Substitutions in a minibinder against a plant Ariadne domain-containing protein

Target, an Ariadne domain-containing protein from flowering plants: MAKDHLDRYVFFYERFVGNQKSRLESDKGLQKTKSEDLAKLRVRYGSSEGELQVITDAWLQIIECRRVLKWSYVYGYYLPESERVKKELFGYLQGEDESGLERLHKCAEQELKSYLQENDATEGFDNFRLKLLGLTKSTQTYFENLVRALENGLSDVDSQ

Starting binder, 63 residues: MKKEEKPKSAAKATLEFLRESYRLSKKYNKSNSDDYKKFDEYVNKLEPKYPDRFEKAIFDEKK

The predicted pose of the binder on its target:
Amino acid sequence: MAKDHLDRYVFFYERFVGNQKSRLESDKGLQKTKSEDLAKLRVRYGSSEGELQVITDAWLQIIECRRVLKWSYVYGYYLPESERVKKELFGYLQGEDESGLERLHKCAEQELKSYLQENDATEGFDNFRLKLLGLTKSTQTYFENLVRALENGLSDVDSQ
Amino acid sequence: MKKEEKPKSAAKATLEFLRESYRLSKKYNKSNSDDYKKFDEYVNKLEPKYPDRFEKAIFDEKK
């Protein structure tokens, strides 16, 4: 039906555009982190440049994952109808990846902000760095799983 | 060429891009600014060029 086709198009379109927009915003977050935030955190918490690298690494991971997720929705949109089982598995993995990436992105953006402001934080800065490292690593693993699933789909396409 | 050719070329091209960009991401130390710039430049060159109709229909750059 025409409405069902429109709903499908809108679903993929919104998610592609959303991830592209979030990726561009994350590029700005990385730039701000490098040009302003790291110096402030070093002064405020006495952290070494090496200890603060986890923040830059988190932004880099977010930017890469937004790119992967953005294009994965294009892949899903064009996946042939005959690949129904793959489409369902792929959609599930995309959902898990999006959830994990949102947790990482929220931490890198919103929780970092509280440590840049003069307000009291509910957690110490060291615990925040450990949380950010863990989210970065778990998000990397989620996206590695997605890529592995995509490789299986590529093998199936090559075999016909 | 068979008349039954599916639009697999778009899906396959996107899949190959995602696979290659991920492999490149493992090759470069993105925490190093020079490596990140090289990685970003290479990946941007690899990004698929879909038919204008599709990209314009999906990614209206302003509206």

The site is mostly helical. The target's V68, W71, V74, Y75, Y78 and L150 form a hydrophobic patch, bordered by basic R23, R67 and K70 and acidic E64, E144 and E151. The binder lays two helices across it. All structures and effects described here come from computation, and none from experiment. Each round makes substitutions in the parent, the best design so far, and is judged against it.

1. What does F39Y do in helix 2? It scores above the starting design and becomes the parent. Phenylalanine rests against the target's E64, whereas tyrosine only grazes E64 and R67. A hydroxyl may suit these charged neighbours better than a bare ring, though such light contacts explain little.

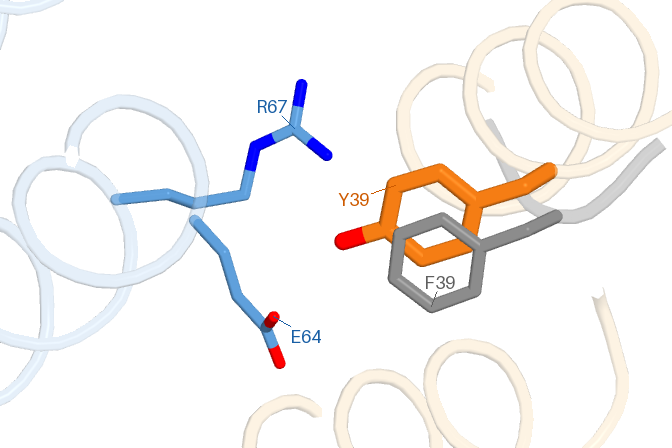
F39Y beside target E64 and R67, with the old side chain gray, the new one orange and target residues blue. Throughout, dashed lines are the polar contacts of just the one model drawn; the text goes by what most predictions agree on, which may be fewer bonds.

2. How does L18I fare in helix 1? It scores about level with the parent, which stays. Leucine meets the target's V68 and W71, while isoleucine meets W71, S72 and L150, apparently an even trade within the hydrophobic patch.

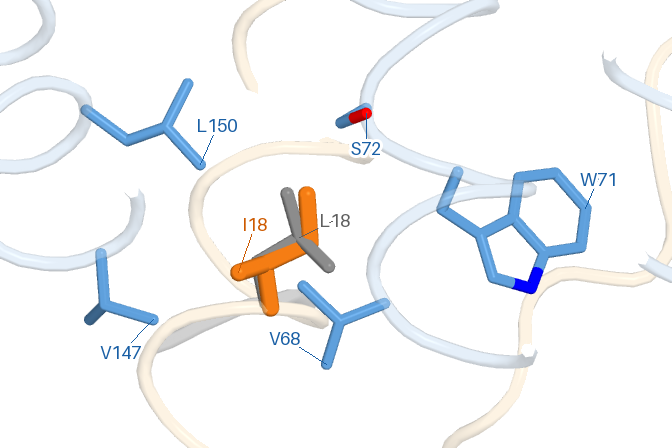
L18I among target V68, W71, S72, V147 and L150.

3. What comes of K26R+I58E, one in each helix? The pair is predicted to be neutral and is not kept. Neither lysine nor arginine at binder position 26 holds a lasting contact here. Glutamate at 58 gives up isoleucine's contact with the target's Y9, which suggests that this contact matters little.

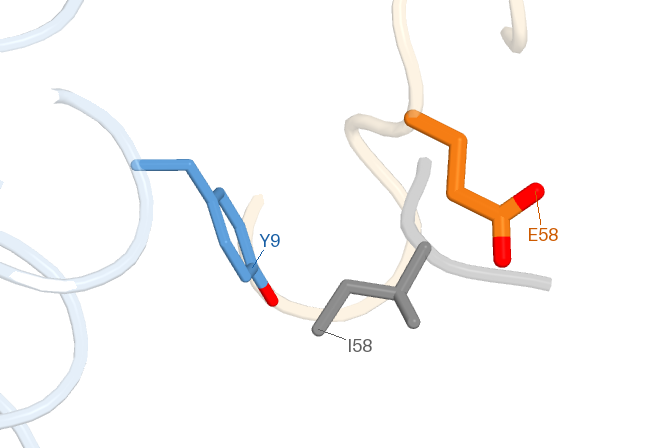
I58E near target Y9.

4. How does P7R+E47D compare with the parent? It underperforms in silico and is dropped. In helix 1, the new R7 hydrogen-bonds to the backbone of target L79 and pairs with E81, but approaches the target's positive R8. In helix 2, D47 retains glutamate's links to target R67, K70 and W71, while the binder's neighbouring P48 loses touch with W71. This round cannot separate the two effects.

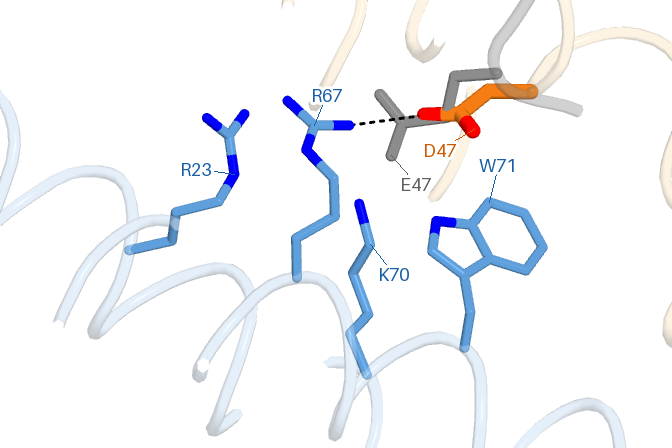
E47D with target R23, R67, K70 and W71.

5. What about P7R+A10L+V19 in place of R19, that is, P7R+A10L+R19V? This design is more likely to bind, by the model, and all three helix 1 substitutions carry forward. Unlike proline, R7 reaches the target, bonding to the backbone of Y77 and leaning on Y78, though it sits near R8. L10 meets target Y78 as alanine did, and V19 settles against target E151, which arginine only brushed. The binder's R23 also gains a salt bridge to E151. Fuller packing may be the reason, but no single substitution can take the credit.

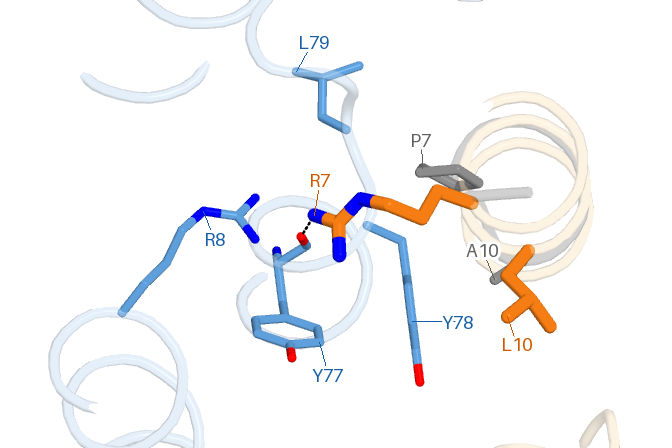
P7R and A10L beside target R8, Y77, Y78 and L79.

6. Does K62N, near the end of helix 2, matter? It makes no appreciable difference in silico, and the parent stands. Neither side chain engages the target steadily, so there seems little to gain or lose.

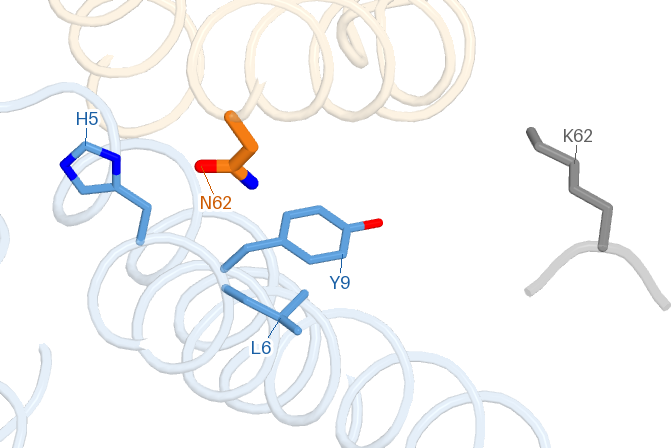
K62N near target H5, L6 and Y9, with the old binder laid onto the new pose.

7. What is the effect of K27I in helix 1? The prediction is neutral, so K27 remains. Both lysine and isoleucine lack a stable partner on the target, and a lost contact between binder P51 and target Y78 carries no evident cost.

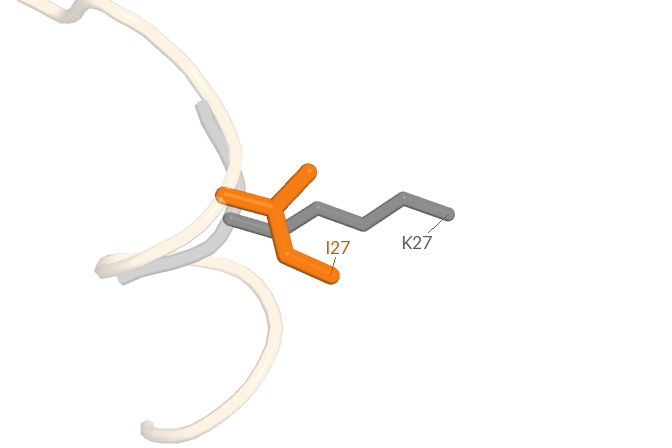
K27I, with no target residue close enough to be drawn.

8. How does helix 1 take L10F+L18F? The variant scores below the parent and is set aside. F10 keeps leucine's contact with target Y78, and F18 adds target S72 and Y75 to V68, W71 and L150. In helix 2, however, P51 and R53 part from target Y78 and Y9. The bulkier rings may disturb how the binder sits, although neither is tested alone.

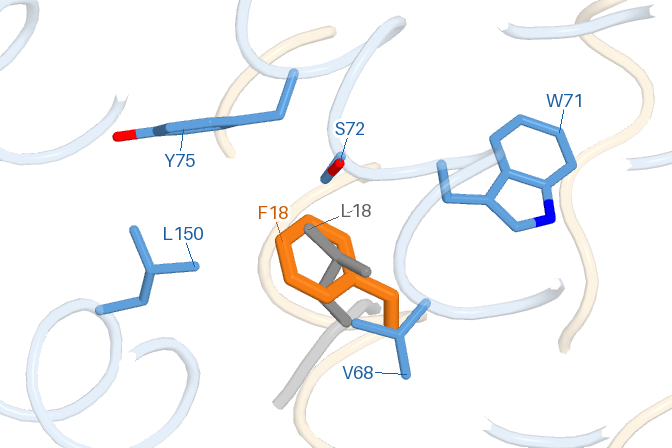
L18F among target V68, W71, S72, Y75 and L150.

9. What happens with A11L+K30R+Y39G? The combination is predicted to be deleterious and is discarded. L11 touches target Y75 and Y78 just as alanine does, and R30 in the loop adds hydrogen bonds to target Q61 and the D57 backbone. Glycine gives up tyrosine's light contacts with target E64 and R67. The binder shifts, and its R7 and S25 lose their hydrogen bonds to the target. Crowding at 11 or a helix loosened by glycine could be responsible.

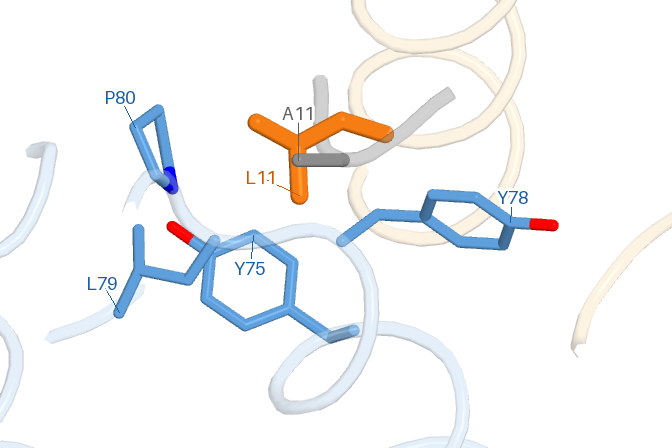
A11L beside target Y75, Y78, L79 and P80.

10. Where does L18I+D40R land? It outperforms the parent in silico and replaces it. I18 stays against target W71 and L150 but leaves V68. In helix 2, position 40 trades salt bridges with target R23 and R67 for one with D27, despite the like charge of R23 nearby. The binder's S21 gains a hydrogen bond to target R67. Since L18I alone is neutral in round 2, the gain probably comes from D40R or from the pairing.

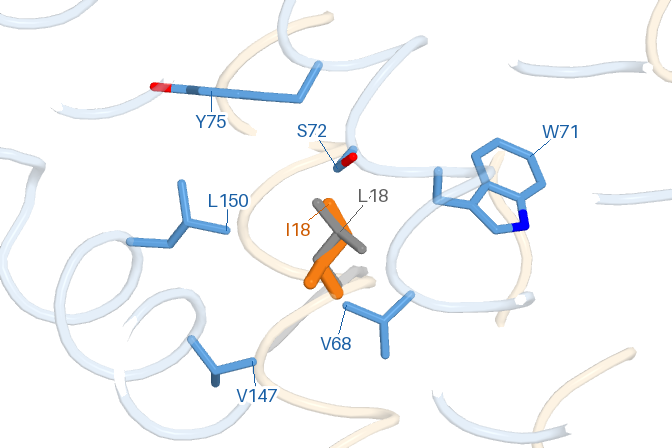
L18I with target V68, W71, S72, Y75, V147 and L150.

11. Does R23M+I58L change the picture? By the model, it is about as likely to bind as the parent, which is retained. Methionine forfeits the salt bridges from binder R23 to target E144 and E151. Position 58 leaves target F16 and W71 and merely skims Y77 and Y78. New contacts from binder E16 to target L154 and from binder F17 to target R67 may compensate.

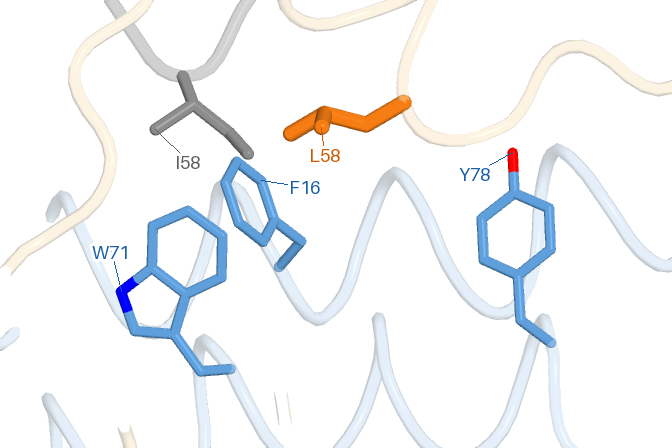
I58L near target F16, W71 and Y78, with the old binder laid onto the new pose.

12. What follows from T14I+I18K in helix 1? It scores far below the parent and is rejected. In the parent, T14 lies against target V74 and Y75, and I18 against W71 and L150. The variant cannot be placed reliably on the target, so its contacts are unknown. Burying a lysine charge in the hydrophobic patch is a plausible cause, but T14I may contribute.

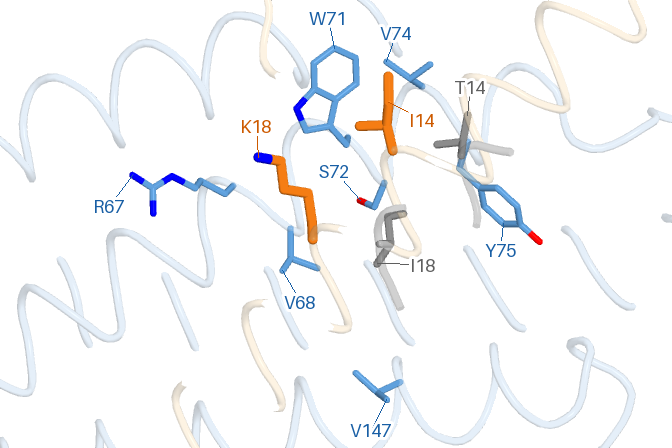
T14I and I18K with target R67, V68, W71, S72, V74, Y75 and V147.

13. How does K26R+P51E turn out? It is predicted to be beneficial and gives the new parent. Where lysine only brushes target Q140 and E144, R26 hydrogen-bonds to Q61 and Q140. In helix 2, E51 replaces an unengaged proline, forming a salt bridge with target K70 and resting on W71. The binder repositions, bringing its Y22 against target V68 and its S25 and Y39 against E64, while its loop loses some contacts. K26R brings no evident gain in round 3, so it may depend on E51 or on the intervening changes.

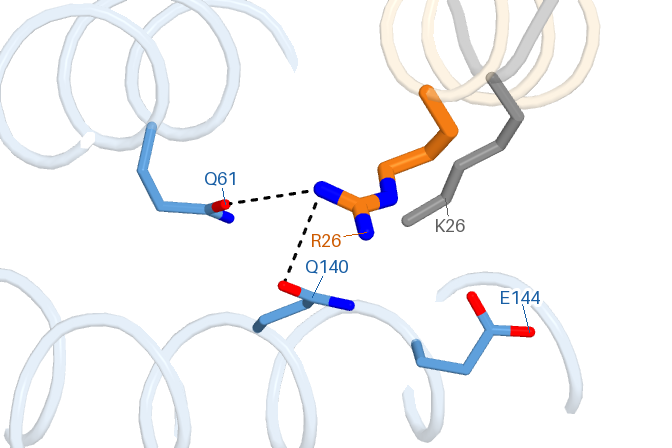
K26R beside target Q61, Q140 and E144.

14. What does E47D do by itself? It underperforms in silico by a wide margin, so E47 stays. Aspartate keeps the salt bridges to target R23, R67 and K70 and the hydrogen bond to W71, so its own partners do not explain the drop. Elsewhere, binder R26 loses its bond to target Q61, and binder R40 comes near the target's R23. Perhaps the shorter side chain reaches its partners only by straining the rest of the interface.

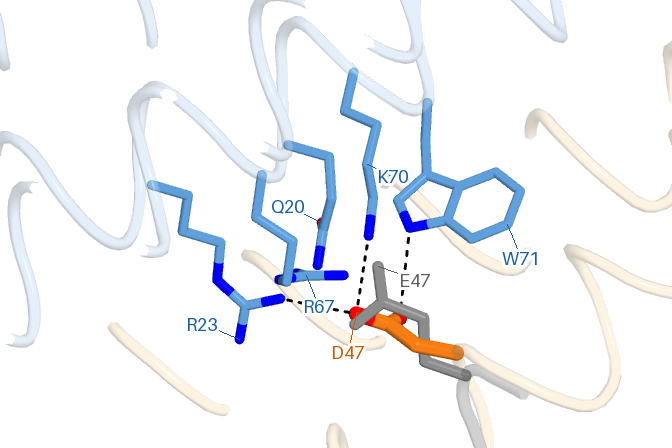
E47D among target Q20, R23, R67, K70 and W71.

15. And what of E47D+K62N? This design is less likely to bind than the parent, by the model, and is not adopted. D47 again keeps glutamate's partners, and N62 only grazes target H5, Y9 and Y77. Target E64 gains a hydrogen bond from binder S25 but loses its packing with binder Y39. Rounds 6 and 14 point to E47D as the liability, though the contacts do not show why the loss is smaller here.

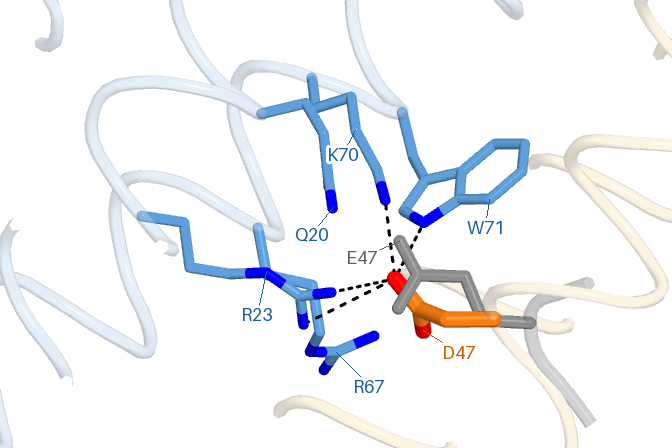
E47D beside target Q20, R23, R67, K70 and W71.

16. What is the result of N29R+E47D+F59E? It scores below the parent, which continues unchanged. R29 in the loop keeps asparagine's contact with target L60 and adds a hydrogen bond to Q61, while position 59 has no firm contact before or after. D47 holds the same partners as glutamate, but binder Y39 loses its packing with target E64 and its bond to R67, and binder Y22 leaves target F143. E47D is again the likeliest cause.

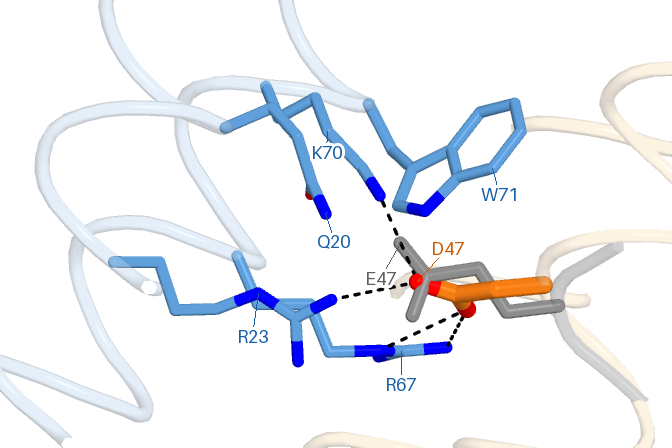
E47D with target Q20, R23, R67, K70 and W71.

17. How does Y22K+F54Y+A57L perform? The set is predicted to be deleterious, and the parent is kept. In helix 1, K22 forms salt bridges with target E64 and E144 but lacks tyrosine's contacts with V68 and F143. The binder's adjacent R23 also loses its salt bridges. In helix 2, Y54 keeps phenylalanine's partners, and L57 fits against target Y77 and Y78. Losing the ring at 22 may outweigh these additions, although that substitution is not isolated.

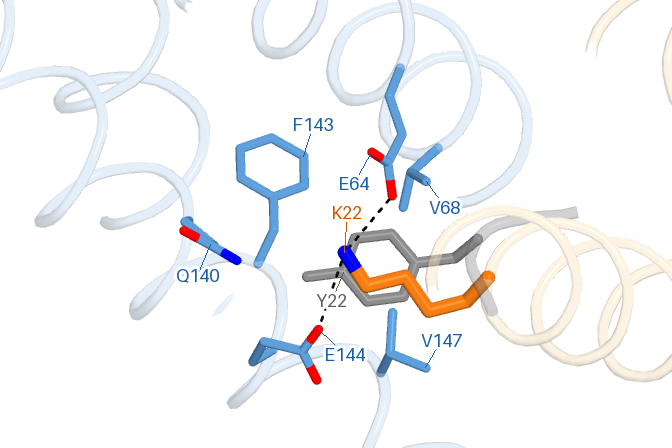
Y22K among target E64, V68, Q140, F143, E144 and V147.

The best design overall comes from round 13. It carries P7R+A10L+L18I+R19V+K26R+F39Y+D40R+P51E, scores far above the starting binder and has a confidently predicted interface.

Final binder: MKKEEKRKSLAKATLEFIVESYRLSRKYNKSNSDDYKKYREYVNKLEPKYEDRFEKAIFDEKK

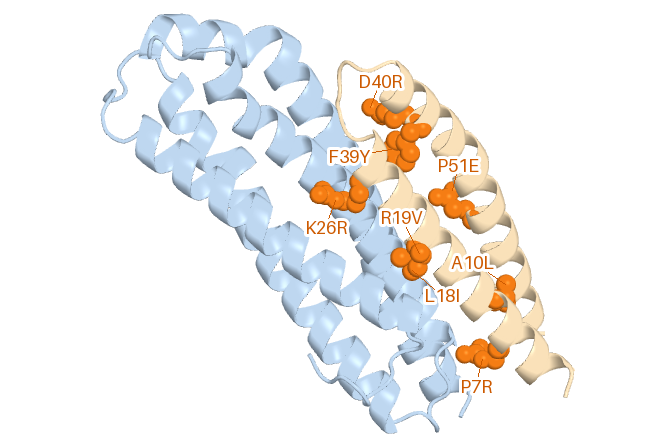
The final complex, with the target pale blue, the binder pale orange and side chains that differ from the start as orange spheres.

The predictions favor a binder that covers the target's W71, V74, Y75, Y78 and L150 with largely nonpolar side chains, here L10, A11, T14, L15, F17, I18, Y50 and F54. Leucine and isoleucine both suit binder position 18. Tyrosine at 22 spans the edge of the patch, combining hydrophobic contact with a hydrogen bond to target E144.

Around that core, they favor long polar side chains. The clearest case is glutamate at binder position 47, facing target R23, R67, K70 and W71. Tyrosine at 39, beside target E64 and R67, also helps on its own. The binder's E51 opposite K70, R40 opposite D27, R26 between Q61 and Q140, and R7 beside Y77 and Y78 are supported only in combination with other substitutions. Changes at binder positions 27 and 62 are neutral when tested alone.

Above all, the predictions argue against aspartate at 47, even though it appears to keep the same partners. With less certainty, because other substitutions accompany them, they also disfavor a charge or a bulky ring at 18, lysine at 22 and glycine at 39.